The starting design was an 88-residue minibinder directed at a tail completion protein from an unclassified Caudoviricetes phage. All structures and binding outcomes described here were computed, and none was measured.

Target sequence: MSKRMLIRDVLMKAIQKSNEDYKLFYNPVSNTNLTYPCILYKRSAVRQRHADNIRYHTHESYEITVIDKRVESPVIDILLDSQYCVYENEFIVDNMHHTILKINTGGLANG

Starting binder sequence: NSGLSPEELARAIAAARVELQPIVEEFKAELRREGASKVSSEAAARFIARVLEEARRFARENGVSEEEMEDAMEDFALQVIDDWLNNN

The predicted pose of the binder on its target:
Amino acid sequence: MSKRMLIRDVLMKAIQKSNEDYKLFYNPVSNTNLTYPCILYKRSAVRQRHADNIRYHTHESYEITVIDKRVESPVIDILLDSQYCVYENEFIVDNMHHTILKINTGGLANG
Amino acid sequence: NSGLSPEELARAIAAARVELQPIVEEFKAELRREGASKVSSEAAARFIARVLEEARRFARENGVSEEEMEDAMEDFALQVIDDWLNNN
Repeated sequence: MSKRMLIRDVLMKAIQKSNEDYKLFYNPVSNTNLTYPCILYKRSAVRQRHADNIRYHTHESYEITVIDKRVESPVIDILLDSQYCVYENEFIVDNMHHTILKINTGGLANG
Repeated sequence: NSGLSPEELARAIAAARVELQPIVEEFKAELRREGASKVSSEAAARFIARVLEEARRFARENGVSEEEMEDAMEDFALQVIDDWLNNN
């Protein structure tokens, strides 16, 4: 199972536990019509540090953005209680709370 | 040996998305028949495997890196799955 699918499964389980209807968007383009509340997920950009690295990564990270009108979106505590997610940042745009989490795929096991 | 420019690669990826549309429609038809508002992990895995198999074939036929095409088509497949769930 690919790492993208593992990340998706983590998000779907958290949504299910929250009993809330979050929409998922994988790496949406800038003109995507988002519906709220939602969770965006994408692979983290890896800084280019060297030109000669043939094998580019051994620990992919995923950036998770939870967007919700509520100050404390229920899914966030569920994700933070998992051993996979760490809090990175939060901000407000257009009266929507954006919470940025990171998931390190090195912590995801089969099962 | 992968003499494709970024623009040529992008066009190949776009062409592959068009070529794979029948697989996308078949997946959606399957979900509609089941009355599913959710996509099971098994159904998602089968769909992605089918997309990647065709992506590899398309890449070989068009002289494009299989790895780069598979990476792009897995992104595409997840977007299809998420779009279905968001609209159903």

The binder engaged the target mainly through helix 3. Its Asp71, Glu74 and Asp75 formed salt bridges with target Arg4, and its Leu78 rested against target Arg4, Tyr26 and Tyr41. Farther along, binder Gln79, Asp82 and Asn86 hydrogen-bonded to the backbone of the target strand spanning Lys23 to Tyr26. From binder helix 2, Ala44 and Ile48 touched target Met5. Each candidate was built on, and compared with, the best design so far, called the template.

## Candidate 1: N86Q

The N86Q variant's predicted affinity was far lower than the starting design's. Binder Asn86 had touched target Lys23 and hydrogen-bonded to the Leu24 backbone, whereas the variant could not be placed reliably. Glutamine carries the same amide one carbon farther out, so reach probably mattered.

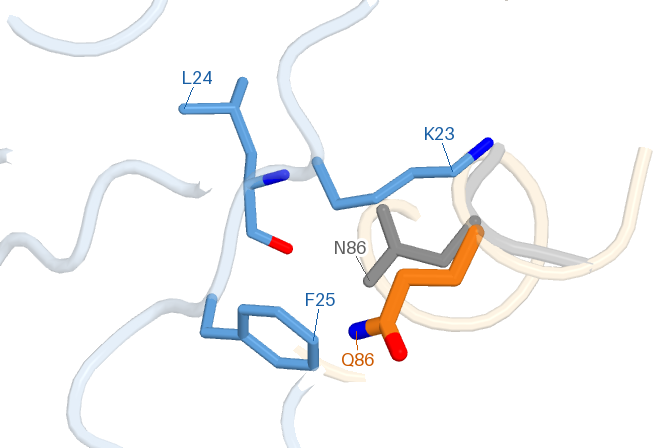
N86Q laid onto the template's pose near target Lys23, Leu24 and Phe25, with the old side chain gray, the new one orange and target residues blue. Throughout, dashed lines are the polar contacts of just the one model drawn; the discussion ignores those that don't recur across predictions.

## Candidate 2: E74Q+L78F

Modeling suggested that E74Q+L78F loosened binding, and no dependable complex emerged. Glutamine could not retain binder Glu74's salt bridge to target Arg4, and phenylalanine may have crowded the space binder Leu78 had occupied beside target Tyr26 and Tyr41. The two effects could not be separated.

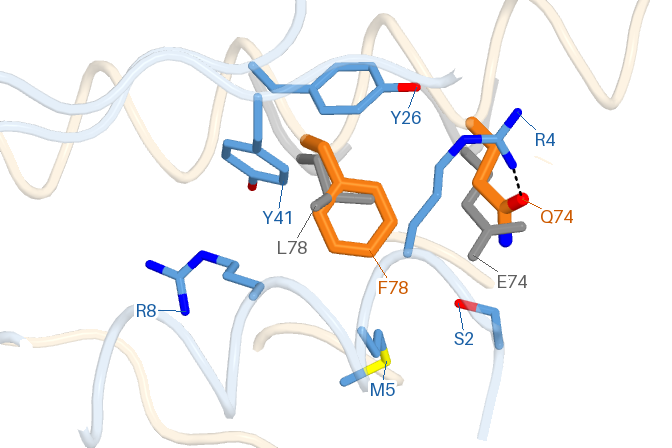
E74Q+L78F with target Ser2, Arg4, Tyr26 and Tyr41.

## Candidate 3: E74Q+D75Y

The binder bearing E74Q+D75Y was predicted to stick far worse than the template, and its placement was uncertain. Two of the three carboxylates around target Arg4 were gone, and a bulky ring replaced the aspartate that had hydrogen-bonded to target Tyr26. Lost charge, added bulk or both may have contributed.

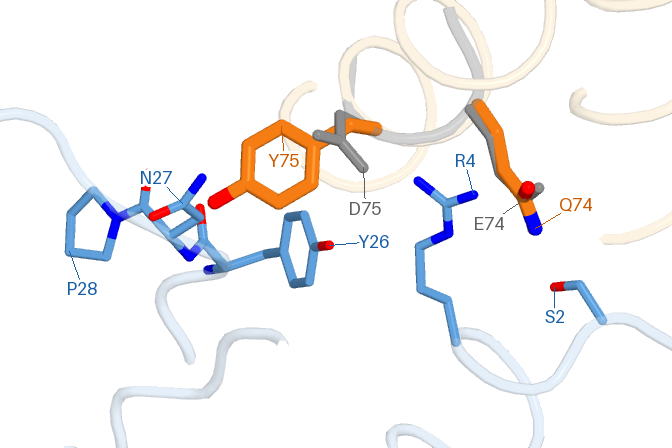
E74Q+D75Y laid onto the template's pose near target Ser2, Arg4 and Tyr26.

## Candidate 4: D82L

The computed verdict on D82L was greatly improved binding. Binder Asp82 had formed a salt bridge with target Arg8 and hydrogen bonds with Tyr41 and the Tyr26 backbone. Leucine instead nestled against target Arg8, Leu24, Phe25 and Tyr26. This largely nonpolar patch probably made burying a carboxylate cost more than its polar bonds repaid. D82L was carried forward.

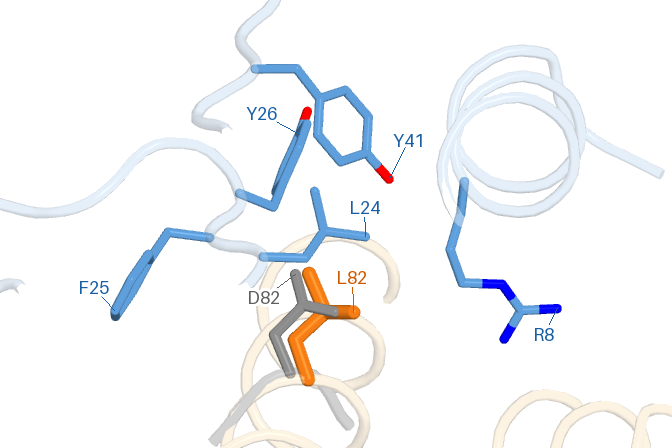
D82L with target Arg8, Leu24, Phe25, Tyr26 and Tyr41.

## Candidate 5: A45Q

Seemingly, the A45Q variant's modeled affinity was about the same as the template's. Ala45, on binder helix 2, had made no consistent contact, and glutamine only grazed target Met1, adding little interface. The template was retained.

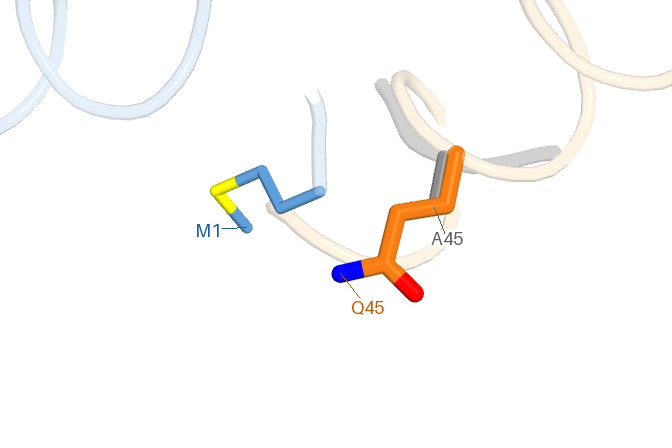
A45Q with target Met1.

## Candidate 6: L78M

The modeled complex suggested that L78M loosened binding. Methionine met the same target residues as leucine (Arg4, Met5, Arg8 and Tyr26), and binder Val39 and Ala44 even gained contacts. The contacts did not explain the decline, although ordering a more flexible side chain may have carried a cost.

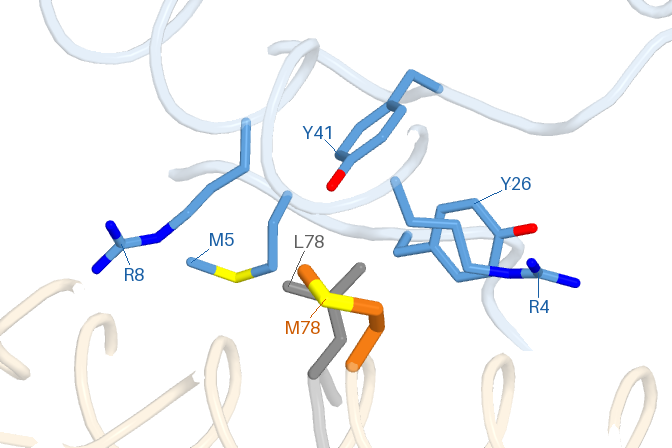
L78M with target Arg4, Met5, Arg8 and Tyr26.

## Candidate 7: D71Y

The binder bearing D71Y was expected to hold the target far less well than the template did. Binder Asp71 had formed salt bridges with target Arg4 and Arg43. Tyrosine lay against both, kept the backbone hydrogen bond to Arg4 and hydrogen-bonded to Arg43, but these neutral contacts apparently could not replace the charge.

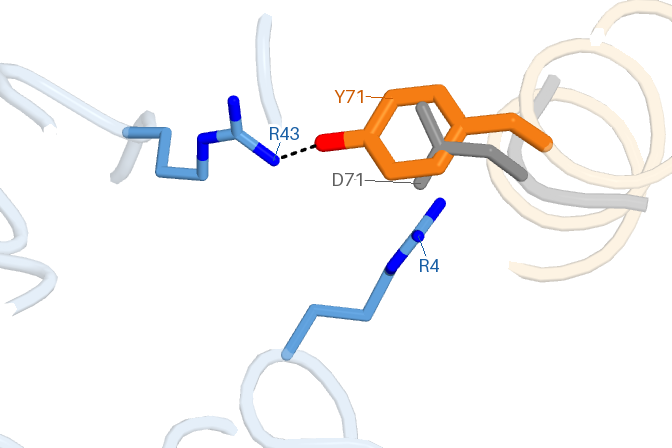
D71Y with target Arg4 and Arg43.

## Candidate 8: D71L+E74L

For D71L+E74L, the predicted verdict was sharply worsened binding, with no reliable binding mode. Leucines could reproduce neither binder Asp71's salt bridges nor Glu74's hydrogen bond to target Ser2. The acid-to-leucine exchange that had helped at binder position 82 seemed unsuited to this more polar end of the site.

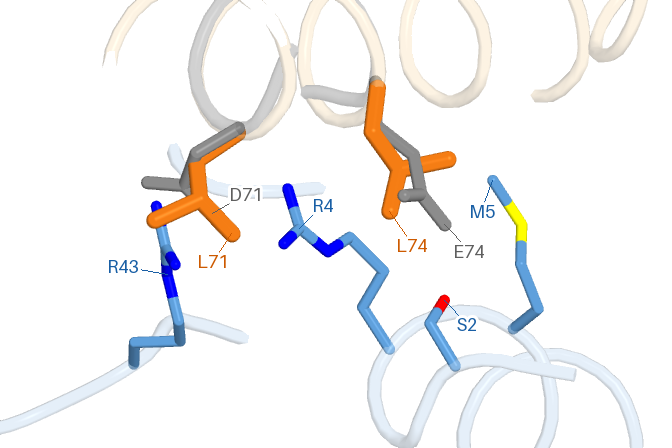
D71L+E74L laid onto the template's pose near target Ser2, Arg4 and Arg43.

## Candidate 9: N86D

The N86D variant's computed affinity was far below the template's, and its position on the target was unresolved. Binder Asn86 had hydrogen-bonded with target Lys23 and Leu24. Aspartate is similar in size but lacks the amide hydrogen-bond donor, and its charge would plausibly be unwelcome beside the strand's backbone carbonyls.

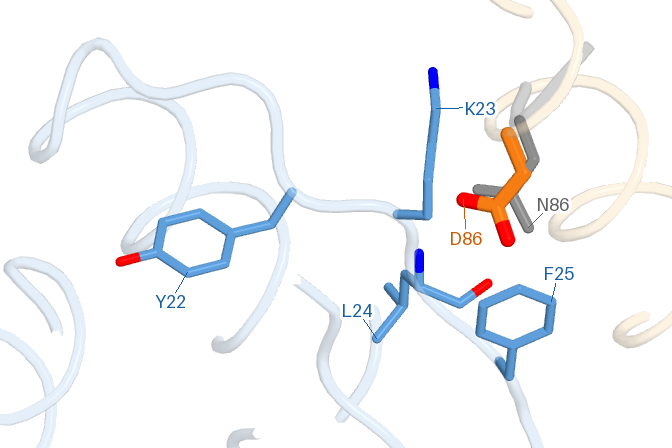
N86D laid onto the template's pose near target Lys23, Leu24 and Phe25.

## Candidate 10: L82V

Modeling indicated that L82V greatly loosened binding and left no trustworthy complex. Valine is nonpolar but shorter, and probably could not span target Arg8, Leu24, Phe25 and Tyr26 as leucine had. Its branching near the backbone also suits helices less well.

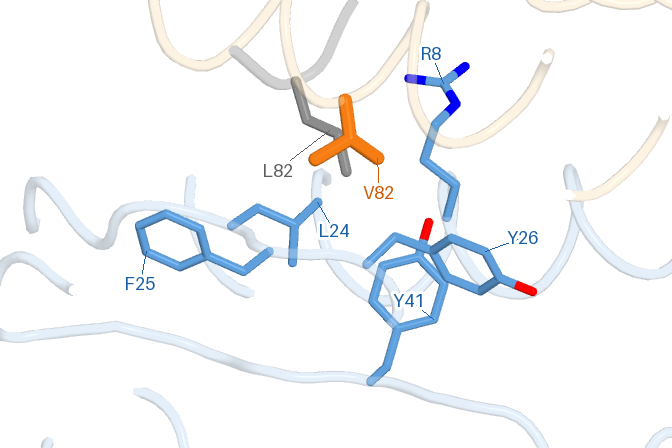
L82V with target Arg8, Leu24, Phe25 and Tyr26.

## Candidate 11: L85E

The binder bearing L85E was predicted to stick better than the template. Binder Leu85 had only brushed target Met12, whereas glutamate formed a salt bridge with target Arg8. That arginine also gained a hydrogen bond with the backbone of binder Val39 and lost contact with binder Leu78. The gain plausibly came from giving Arg8 an acidic partner again, this time outside the nonpolar patch. L85E joined the template.

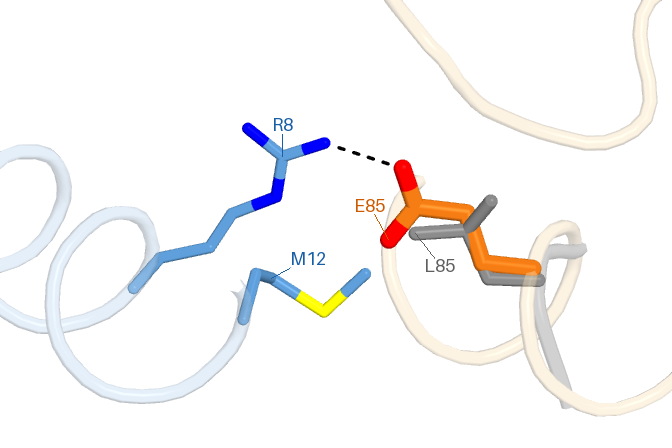
L85E with target Arg8 and Met12.

## Candidate 12: L82Y

The modeled verdict on L82Y was much worsened binding, and the variant could not be positioned with confidence. Tyrosine's large, hydroxyl-bearing ring may not have fitted where leucine had met target Arg8, Leu24, Phe25 and Tyr26.

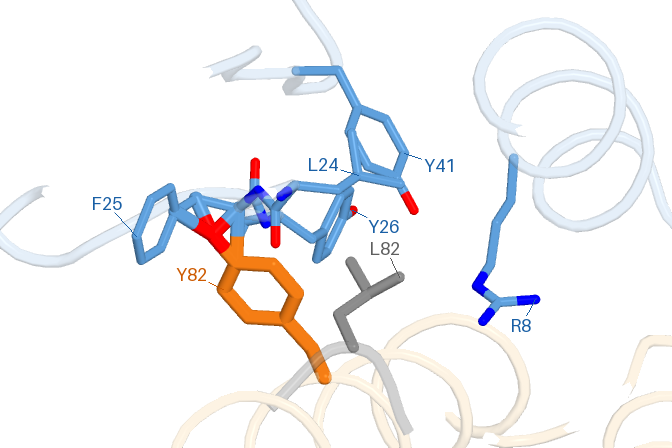
L82Y with target Leu24, Phe25, Tyr26 and Tyr41.

## Candidate 13: N86V

The N86V variant's predicted affinity was far lower than the template's. Valine touched target Phe25 but gave up the hydrogen bonds to Lys23 and Leu24. Binder Gln79 also lost its bond to the target Tyr26 backbone, although binder Ser41 gained one to target Asp9. Together with N86Q and N86D, this suggested that the strand favored a short, neutral amide.

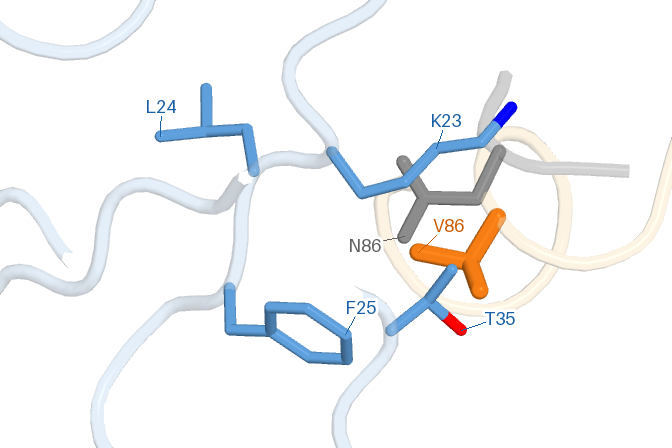
N86V with target Lys23, Leu24 and Phe25.

## Candidate 14: L78M+L82F

The modeled complex suggested that L78M+L82F loosened binding greatly. Both positions kept their partners, and binder Phe82 added target Tyr41. However, binder Gln79 and Asn86 lost hydrogen bonds to target Tyr26 and Lys23, and binder Asp75 lost a salt bridge to target Arg43. The ring may have nudged helix 3 off the strand, but L78M had been unfavorable alone and may have shared responsibility.

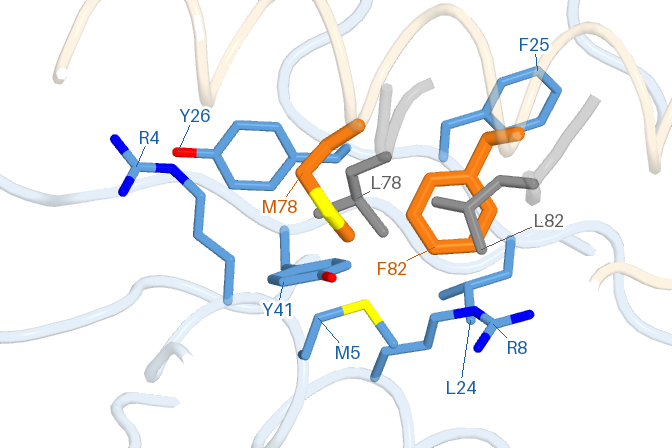
L78M+L82F with target Arg4, Met5, Phe25, Tyr26 and Tyr41.

## Candidate 15: A44G+A45Q

The binder bearing A44G+A45Q was computed to hold the target better than the template did. Binder Gly44, like alanine, scarcely reached target Met5, but binder Gln45 now lay against target Met1, Ser2 and Met5 and hydrogen-bonded to the Ser2 backbone. Among other shifts, binder Ser41 bonded to target Asp9 and binder Ile48 reached target Ser2, while binder Asp75 lost its bridge to target Arg43. A45Q alone had been neutral on an earlier template, so glycine may have let helix 2 settle differently, though the intervening L85E could also have mattered. Both mutations were carried forward.

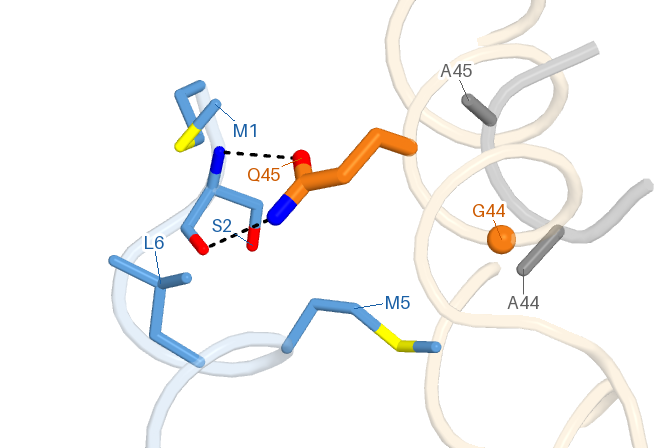
A44G+A45Q with target Met1, Ser2 and Met5.

## Candidate 16: D75Q

For D75Q, the predicted verdict was roughly steady binding. Glutamine stayed against target Arg4 and Tyr26 without aspartate's salt bridge or hydrogen bond, suggesting that this charge was dispensable while binder Asp71 and Glu74 remained. The template kept Asp75.

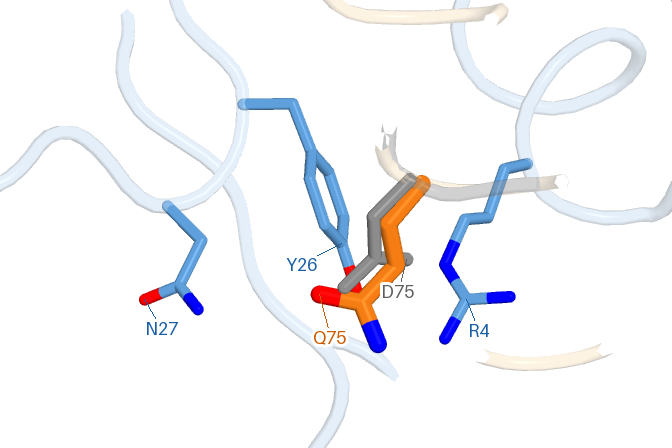
D75Q with target Arg4, Tyr26 and Asn27.

## Candidate 17: Q45M+E85L

Seemingly, the Q45M+E85L variant's modeled affinity was lower than the template's. Binder Met45 added contact with target Leu6 but lost the hydrogen bond to Ser2, and binder Leu85 touched target Arg8 without a salt bridge. Extra packing apparently did not repay the polar bonds. This agreed with the earlier benefit of L85E, though the effect of Q45M was not isolated.

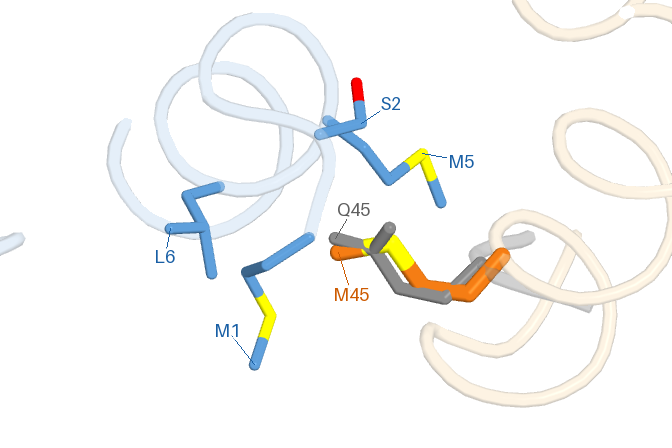
Q45M with target Met1, Ser2, Met5 and Leu6.

## Candidate 18: E74K+D75R

Modeling suggested that E74K+D75R severely loosened binding, with no credible placement on the target. Both binder acids had paired with target Arg4, and two positive side chains there probably turned attraction into repulsion.

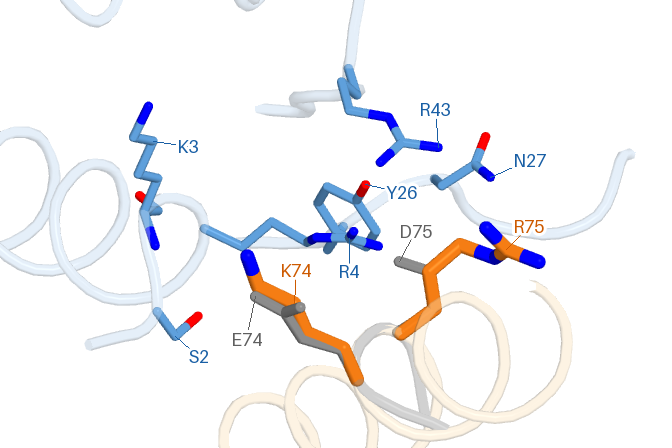
E74K+D75R laid onto the template's pose near target Lys3, Arg4, Tyr26 and Arg43.

## Candidate 19: S40V+E74D

The binder bearing S40V+E74D was predicted to stick far worse than the template. Binder Asp74 kept glutamate's contacts with target Ser2 and Arg4, and Val40, in a binder loop, only skimmed target Met5 and Arg8. Elsewhere, binder Val39 lost its backbone bond to target Arg8, and binder Gln45 disengaged from target Ser2. Either an altered loop or the shorter acid could have caused these shifts.

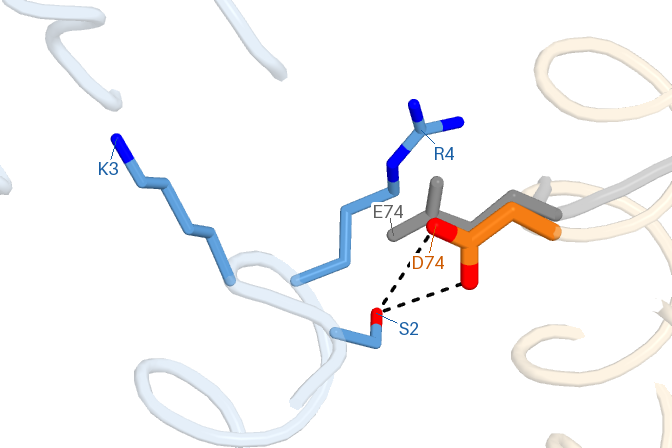
E74D with target Ser2, Lys3 and Arg4.

## Final design and target preferences

The best design overall was candidate 15, which carried A44G+A45Q+D82L+L85E and was predicted to bind far better than the start, through a confidently modeled interface.

Final binder sequence: NSGLSPEELARAIAAARVELQPIVEEFKAELRREGASKVSSEAGQRFIARVLEEARRFARENGVSEEEMEDAMEDFALQVILDWENNN

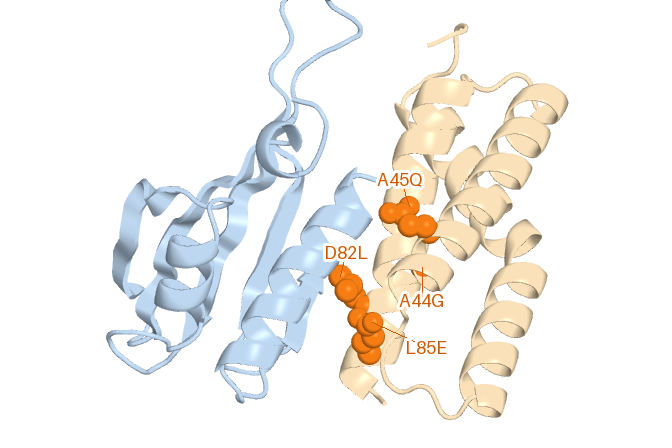
The final complex, with the target pale blue, the binder pale orange and side chains differing from the start shown as orange spheres.

The predictions favored a binder helix with an acidic end, a nonpolar middle and a polar anchor on the target strand. At the acidic end, binder Asp71 paired with target Arg4 and Arg43, while position 75 tolerated glutamine. Binder Glu74 engaged target Ser2 and Arg4, though it was never mutated alone. In the middle, leucine was preferred at binder positions 78 and 82, against target Met5, Leu24, Phe25, Tyr26 and Tyr41. Beyond these, binder Glu85 paired with target Arg8, and binder Asn86 joined Gln79 in bonding to the strand backbone. On binder helix 2, Gln45 accompanied by Gly44 extended the interface to the target's N-terminus.

The predictions disfavored stripping or reversing the negative charge around target Arg4, placing a charged, smaller or aromatic residue at binder position 82, using methionine at binder position 78, and every tested replacement of binder Asn86.